A nanobody against a Sporomusaceae DUF3343 domain

The nanobody covered a patch formed by two helical stretches of its target, a DUF3343 domain-containing protein from Sporomusaceae, and by the loop following each. Small and hydrophobic side chains lay there among glutamines and a few charged residues. All structures and outcomes described here were computed, and none was checked by experiment.

Target sequence: MPYWVITFPSVYQAYRAEKLLLQAGLPGKLIAVPRQLSGSCEGLALRLESEETARQAVECLKQAGVPLLKEAFSIAK

Starting nanobody: QVQLQESGGGLVQPGGSLRLSCAASGSISNIILMGWYRQTPGNQRELVATILSSGITIYADSLKGRFTISRENAENTVYLQMNSLKPEDTAIYYCKYLLLLSPGVLVSYWGQGTQVTVSS

Predicted complex (target, then binder):
Amino acid sequence: MPYWVITFPSVYQAYRAEKLLLQAGLPGKLIAVPRQLSGSCEGLALRLESEETARQAVECLKQAGVPLLKEAFSIAK
Amino acid sequence: QVQLQESGGGLVQPGGSLRLSCAASGSISNIILMGWYRQTPGNQRELVATILSSGITIYADSLKGRFTISRENAENTVYLQMNSLKPEDTAIYYCKYLLLLSPGVLVSYWGQGTQVTVSS
């Protein structure tokens, strides 16, 4: 099953996003940025399990002014 | 400052319904979300439902569609319609507003809580 990933310009912004989404009832799991997007494990991304929750999360983060690098996109597993 | 006042709690029989209200007063701007949480003795507050400023609603899975969150834009009021109440729904219910005060600055405001008791 695919999962969806949101990426951020910094680790700080990823932590902000996680905290905000928890408050909204859309908890994402922080993961290392998948290798498909980067050759390094330095960054953090948020994993979401459905397209609907990922879309809702992107809307919530945008409304709160959390900068995103890449909006939610699927990663095949 | 923002002040939140819950109302609508009380004692109800199993299978009954209650409608909680949470009115916000004070300097209210840039609401990101409004929501309801509940707490039983000895446990942490758990999310019941949130409604985003966009109108998107999100519910805890355990509630199985028995509760509906809604808002009244003109009055800065959020509601929780609770149907088919069960003894396990007995808790103190708190409303929460999350506001964006300035870029990157979010602040949460909580109500004082309203008791809901479902007697079996």
């Amino acid at each position: 099953m695919p999962y969806w990933v949101i990426t951020f310009p910094s680790v700080y912004q990823a932590y902000r996003a996680e905290k905000l989404l928890l408050q909204a009832g859309l908890p994402g799991k922080l993961i290392a940025v998948p290798r498909q997007l980067s050759g390094s494990c330095e960054g953090l991304a948020l994993r979401l399990e459905s397209e609907e929750t990922a879309r809702q999360a992107v809307e919530c983060l945008k409304q709160a002014g959390v900068p995103l690098l890449k909006e939610a996109f699927s990663i095949a597993k | 400052q923002v002040q939140l006042q819950e109302s609508g709690g009380g004692l109800v029989q199993p299978g009954g319904s209650l409608r909680l209200s949470c009115a916000a007063s004070g300097s209210i701007s840039n609401i990101i979300l409004m929501g309801w949480y509940r707490q039983t003795p000895g446990n942490q507050r758990e999310l019941v439902a949130t409604i985003l400023s966009s109108g998107i609603t999100i519910y805890a899975d355990s509630l199985k569609g028995r509760f509906t969150i809604s808002r009244e834009n003109a009055e800065n009021t959020v509601y929780l319609q609770m149907n088919s109440l069960k003894p396990e729904d007995t808790a103190i219910y708190y409303c929460k507003y999350l506001l964006l005060l300035s870029p990157g600055v979010l602040v949460s405001y909580w109500g004082q809580g309203t008791q809901v008791t479902v007697s079996s």

Residues are numbered sequentially along each chain, without an antibody numbering scheme. In the starting model, the binder's Leu33 (CDR1) and Thr50 (CDR2) rested on target Ala24, at the end of one helix, and framework Tyr37 hydrogen-bonded to the backbone of target Gln23. CDR2 also reached across to the other helix, from Gln56 to Gln63, while the binder's Ile32, Leu100 and Leu106 gathered around target Ala64. In each round, a script made changes to the template, meaning the best design up to that point.

Round 1. L106W, in CDR3, was predicted to stabilize the complex. Leucine had packed only against target Ala64, whereas tryptophan spread across Arg16, Leu20, Ala64 and Val66. The backbone of binder Gly104 also picked up hydrogen bonds to target Arg16 and the main chain of Ala64. The broad indole ring probably suited this largely nonpolar surface because it could span both helices, which leucine had not done. This variant became the template.

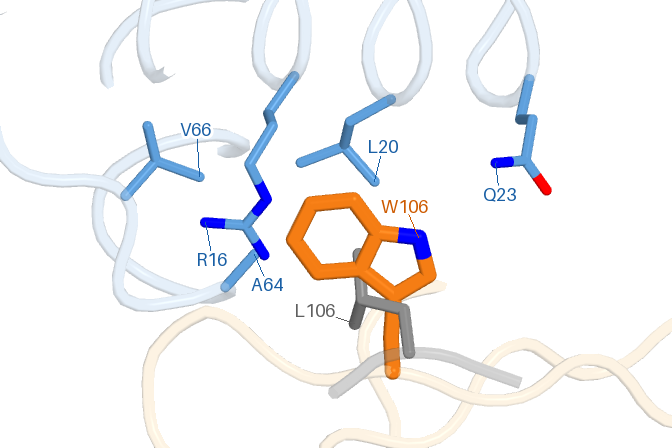
L106W with target Arg16, Leu20, Gln23, Ala64 and Val66, showing the old side chain in gray, the new one in orange and the target's residues in blue. These views use one predicted model apiece and draw its polar contacts as dashes; the text follows the consensus of the predictions, so the two can differ.

Round 2. L52F, in CDR2, gave a predicted loss. Leucine had rested on target Cys60, and phenylalanine extended that contact to Ala24 and Leu26. However, binder Thr50 stopped packing on Ala24 and binder Ile58 came off Gly25. At target Gln23, the hydrogen bond from binder Lys96 moved to the backbone, and Trp106 formed a new one. The ring seems to have won its extra contacts by crowding its neighbors. Leu52 stayed.

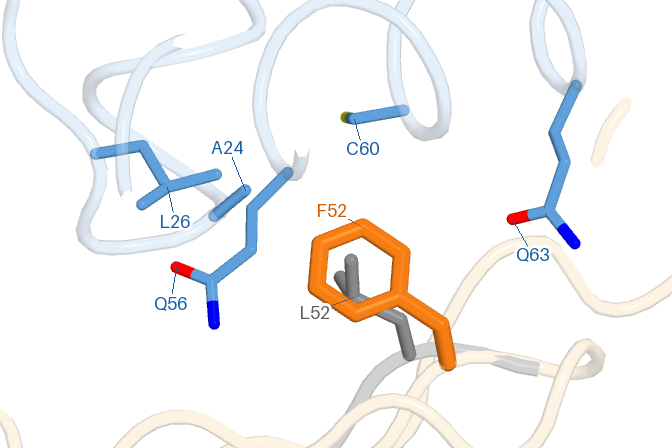
L52F with target Ala24, Leu26, Gln56, Cys60 and Gln63.

Round 3. The calculation strongly disfavored T50M, in CDR2. Threonine had both packed on target Ala24 and hydrogen-bonded to its backbone, while the methionine variant could not be placed on the target with confidence. Carbonyls at the end of a helix often lack partners, and a short hydroxyl side chain serves them well. Methionine is longer and has no hydroxyl, so either difference could have been responsible. The change was dropped.

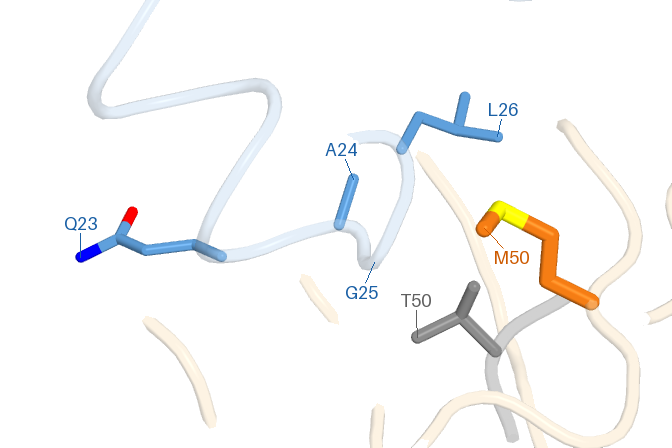
T50M with target Gln23, Ala24, Gly25 and Leu26.

Round 4. T50V/L98Q brought a large predicted loss. In the template, Thr50 had its hydrogen bond to target Ala24, and Leu98 of CDR3 only grazed Leu20 and Gln23. No reliable binding geometry emerged for the variant. Valine has nearly the shape of threonine without the hydroxyl, which, taken with round 3, suggested that the hydrogen bond mattered. A polar glutamine at 98 might also have disturbed CDR3, so the blame could not be assigned. Neither change was kept.

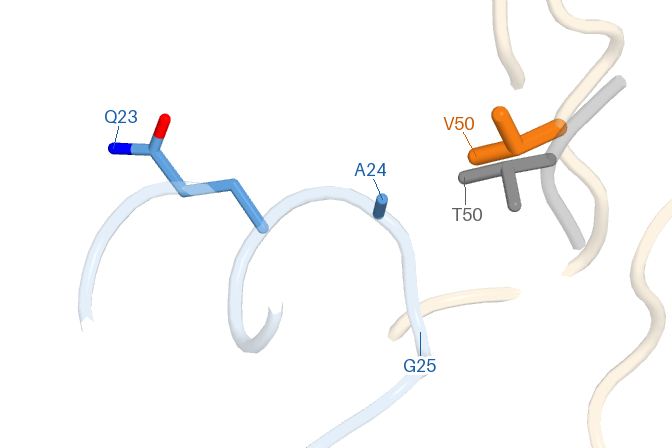
T50V with target Gln23, Ala24 and Gly25.

Round 5. S102T, in CDR3, left the predicted stability about where it was. Serine had only brushed target Ala64, and threonine made no consistent contact with the target. An added methyl group at the margin of the interface presumably had little to act on, and the template kept Ser102.

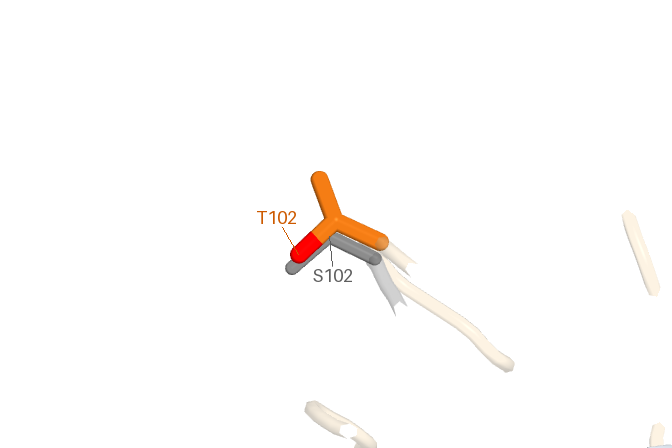
S102T, with no target residue near enough to be drawn.

Round 6. L52F/L100F was predicted to destabilize the complex severely. The leucines, in CDR2 and CDR3, had packed on target Cys60 and Ala64 respectively, and with both replaced the model found no dependable pose. L52F had already been unfavorable alone, though less so. A second ring may have made the first harder to accommodate, but there were no trustworthy contacts to check this against. The template was unchanged.

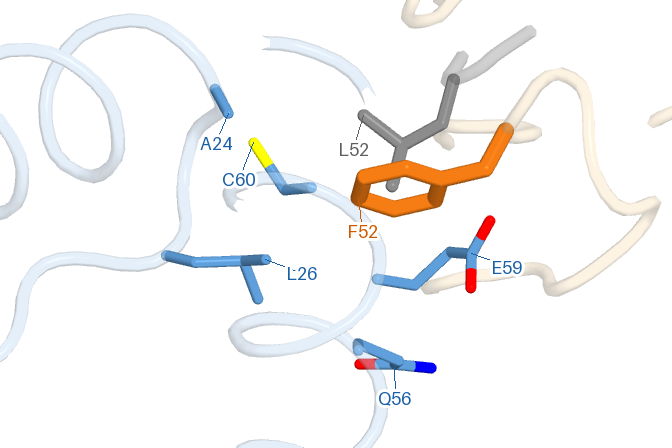
L52F with target Ala24, Leu26, Gln56, Glu59 and Cys60.

Round 7. I56S, in CDR2, produced a predicted gain. The binder's isoleucine had leaned on the target's Gln56, and serine hydrogen-bonded to that residue instead. The backbone of binder Thr57 also bonded to Gln56, while Leu52 gained packing on Gln56 and Glu59. This stretch of helix is polar, and a small hydroxyl probably both matched its chemistry and let the loop settle closer. Ser56 joined Trp106 in the template.

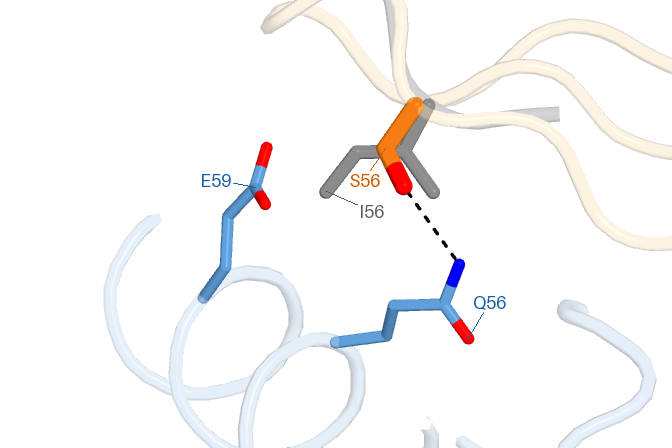
I56S with target Gln56 and Glu59.

Round 8. The calculation was essentially indifferent to L100F, in CDR3. Phenylalanine kept leucine's contact with target Ala64 and added Gly65. The backbone of binder Ile31 bonded to Gln63, Ile58 packed on Ala24, and Trp106 bonded to the backbone of Ala64, but binder Gly104 lost its hydrogen bonds to Arg16 and Ala64. These gains and losses apparently canceled, and Leu100 was retained. The result also suggested that this ring alone had not caused the loss in round 6.

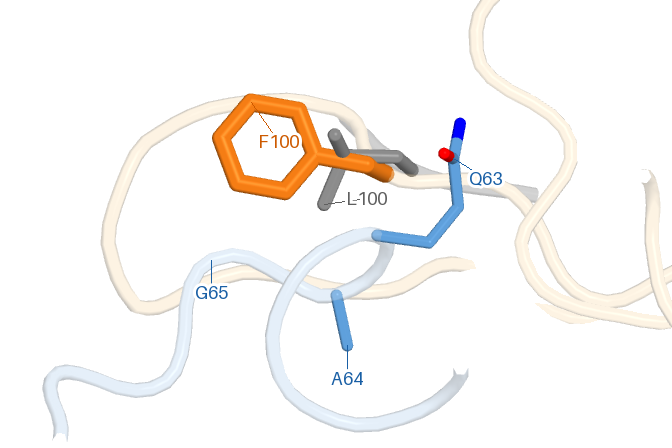
L100F with target Gln63, Ala64 and Gly65.

Round 9. W106M was disfavored by the calculation. Of the CDR3 tryptophan's contacts with target Arg16, Leu20, Ala64 and Val66, methionine preserved only Leu20, and the backbone hydrogen bonds of binder Gly104 disappeared. Like leucine before it, methionine was hydrophobic but covered just part of the patch, so the breadth of the ring appeared to be what counted. Trp106 remained.

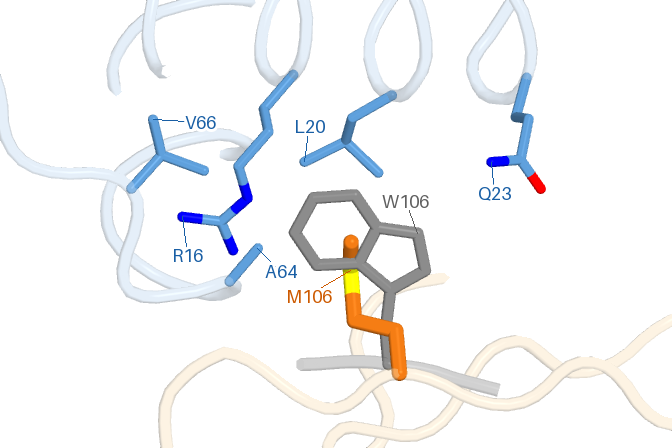
W106M with target Arg16, Leu20, Gln23, Ala64 and Val66.

Round 10. S108G, in CDR3, made no appreciable difference to the prediction. Serine had hydrogen-bonded to target Gln23, and glycine had no lasting contact. That bond was apparently worth little, perhaps because water could satisfy both partners about as well. With nothing gained, the change was not adopted.

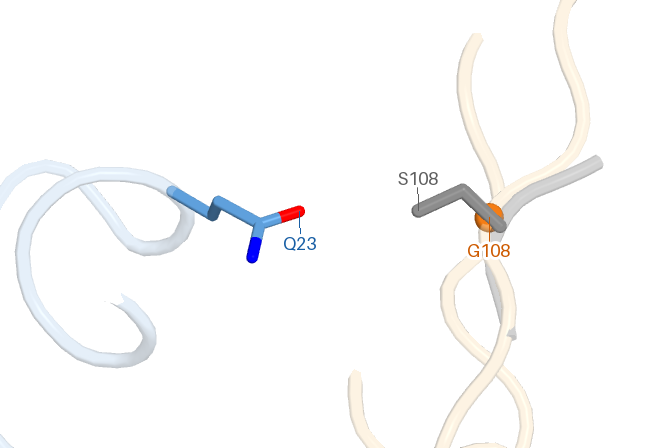
S108G with target Gln23.

Round 11. V105A, also in CDR3, was neutral in the calculation. Valine and alanine alike made only glancing contact with target Arg16 and Ala64. Although it sat between Gly104 and Trp106, this side chain seemed to contribute little to the interface, and the template kept its valine.

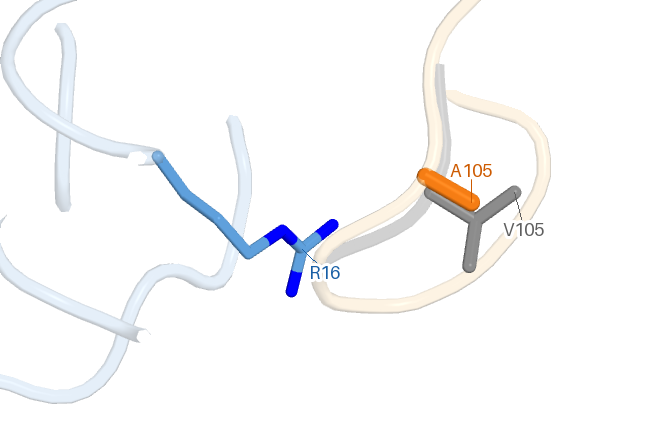
V105A with target Arg16.

Round 12. A large predicted loss followed L33G/L52G. Leu33 of CDR1 had covered target Ala24, and Leu52 of CDR2 had packed along Gln56 and Glu59. Without them the binder had no well-defined position on the target. Glycines remove hydrophobic surface and make the backbone more flexible, and either effect, at either site, could have contributed. Both leucines were retained.

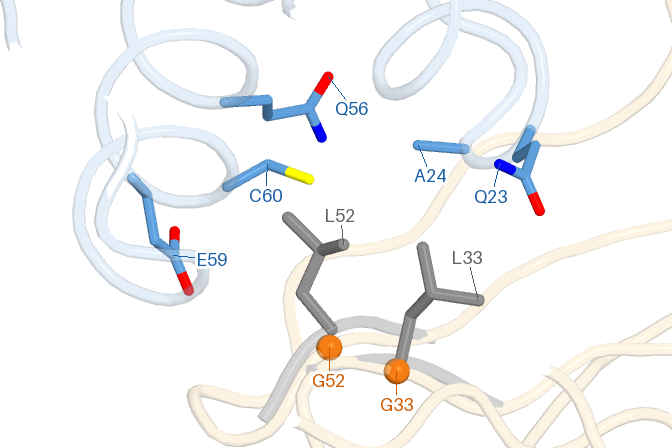
L33G/L52G laid onto the earlier design's pose, with target Gln23, Ala24, Gln56, Glu59 and Cys60.

Round 13. S54A/W106L was predicted to destabilize the complex. In CDR2, Ser54 had hydrogen-bonded to target Glu59 through both side chain and backbone, whereas alanine merely packed against it. Binder Ser56 switched its hydrogen bond from Gln56 to Glu59. In CDR3, leucine at 106 again reached only target Ala64, and the Gly104 backbone bonds were lost. Undoing round 1 was a plausible cause, although the share due to S54A was not isolated. The pair was discarded.

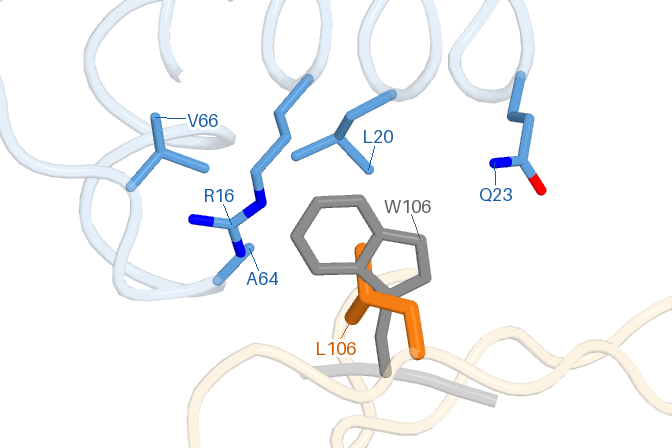
W106L with target Arg16, Leu20, Gln23, Ala64 and Val66.

Round 14. S54T yielded neither a predicted gain nor a loss. Threonine exchanged serine's hydrogen bonds to target Glu59 for packing on Glu59 and Gln63, while binder Ile32 lost its contact with Gln63 and Leu52 its contact with Glu59. The hydrogen bonds from this CDR2 position therefore looked replaceable, at least when packing took their place. Ser54 stayed in the template.

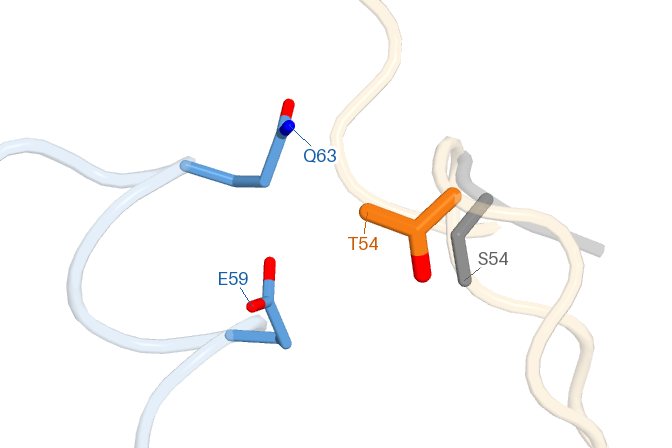
S54T with target Glu59 and Gln63.

Round 15. L33Y/G104D was favored by the calculation. In CDR1, tyrosine packed on target Ala24 as leucine had. In CDR3, aspartate replaced glycine's backbone hydrogen bonds to Arg16 and Ala64 with a salt bridge to Arg16, and binder Trp106 gained a hydrogen bond to the backbone of Ala64. Pairing a carboxylate with the arginine was the most visible new chemistry, but neither change was tested alone, so the gain belonged to the pair. Both were carried forward.

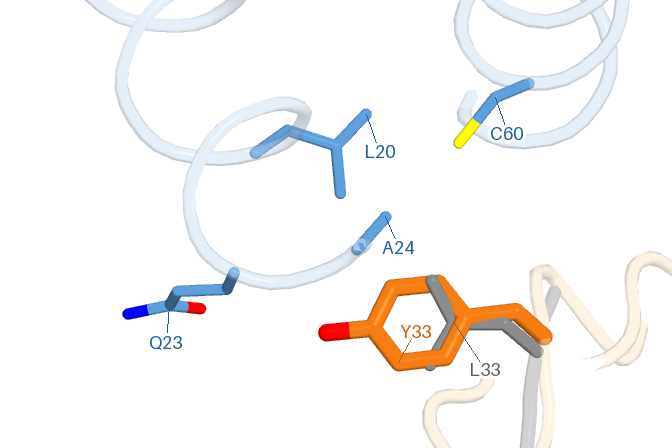
L33Y with target Leu20, Gln23, Ala24 and Cys60.

Round 16. With I32L, in CDR1, the predicted stability fell sharply. Leucine packed on target Gln63 and Ala64 just as isoleucine had, and binder Tyr33 even added a contact with Gln23. The contacts did not explain the loss. Isoleucine's branch close to the backbone may have helped shape the loop, but that was conjecture. Ile32 was kept.

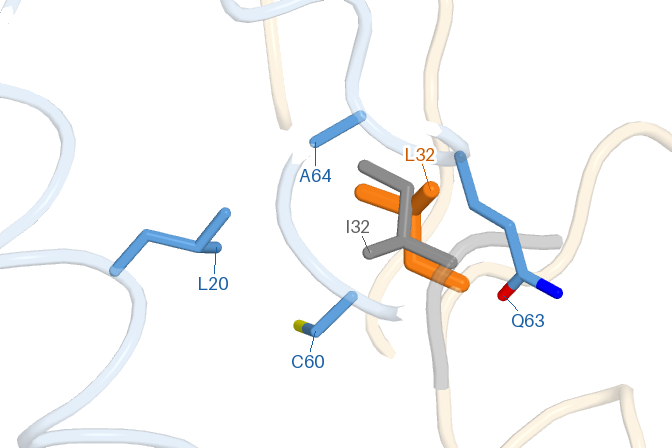
I32L with target Leu20, Cys60, Gln63 and Ala64.

Round 17. L52Y was strongly disfavored by the calculation. Leucine had lain against target Gln56 and Cys60, whereas tyrosine packed on Glu59, Cys60 and Gln63, and the binder shifted on the target. Binder Thr50 lost its packing on Ala24, Ser56 its hydrogen bond to Gln56, and Ile58 its contact with Gly25. As with phenylalanine, an aromatic ring here seemed to dislodge the rest of CDR2. The change was rejected.

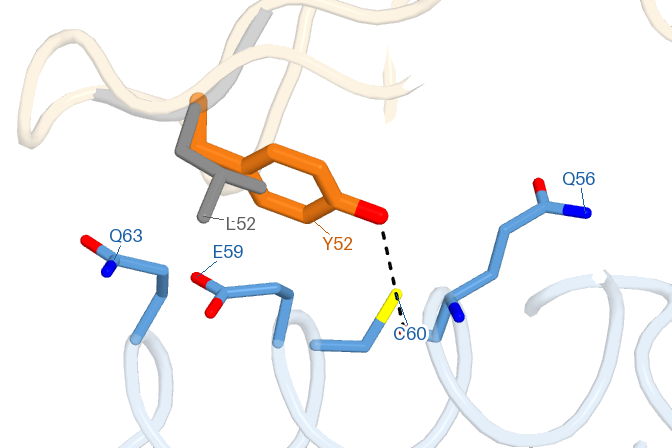
L52Y with target Gln56, Glu59, Cys60 and Gln63, the old binder laid onto the new pose.

The best design was the template from round 15, which carried L33Y/I56S/G104D/L106W. It had a confidently modelled interface and showed a large predicted gain over the starting nanobody.

Final nanobody: QVQLQESGGGLVQPGGSLRLSCAASGSISNIIYMGWYRQTPGNQRELVATILSSGSTIYADSLKGRFTISRENAENTVYLQMNSLKPEDTAIYYCKYLLLLSPDVWVSYWGQGTQVTVSS

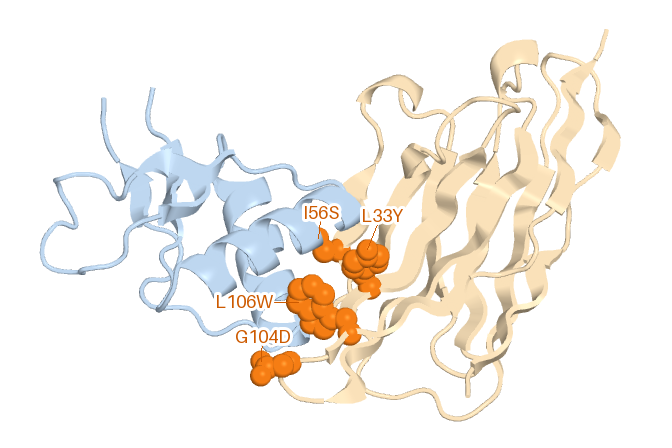
The whole final complex, with the target in pale blue, the binder in pale orange and the side chains that differ from the start as orange spheres.

For this target, the predictions favored a broad aromatic side chain at binder position 106, where tryptophan covered target Arg16, Leu20, Ala64 and Val66, and a small polar one at 56, where serine bonded to target Gln56. They also favored Asp104, opposite target Arg16, together with Tyr33 on target Ala24. Among the original binder residues, they supported keeping the hydroxyl-bearing Thr50 at the backbone of Ala24, the medium-sized aliphatic Leu52 on Cys60, and Ile32 on Gln63 and Ala64. Binder Tyr37 and Ile58 also contacted the target in the final model but were never varied, while positions 54, 100, 102, 105 and 108 each tolerated a single substitution without benefit. The calculations argued against aromatic rings at 52, leucine or methionine at 106, loss of the threonine at 50, glycines at both 33 and 52, and even the conservative move to leucine at 32.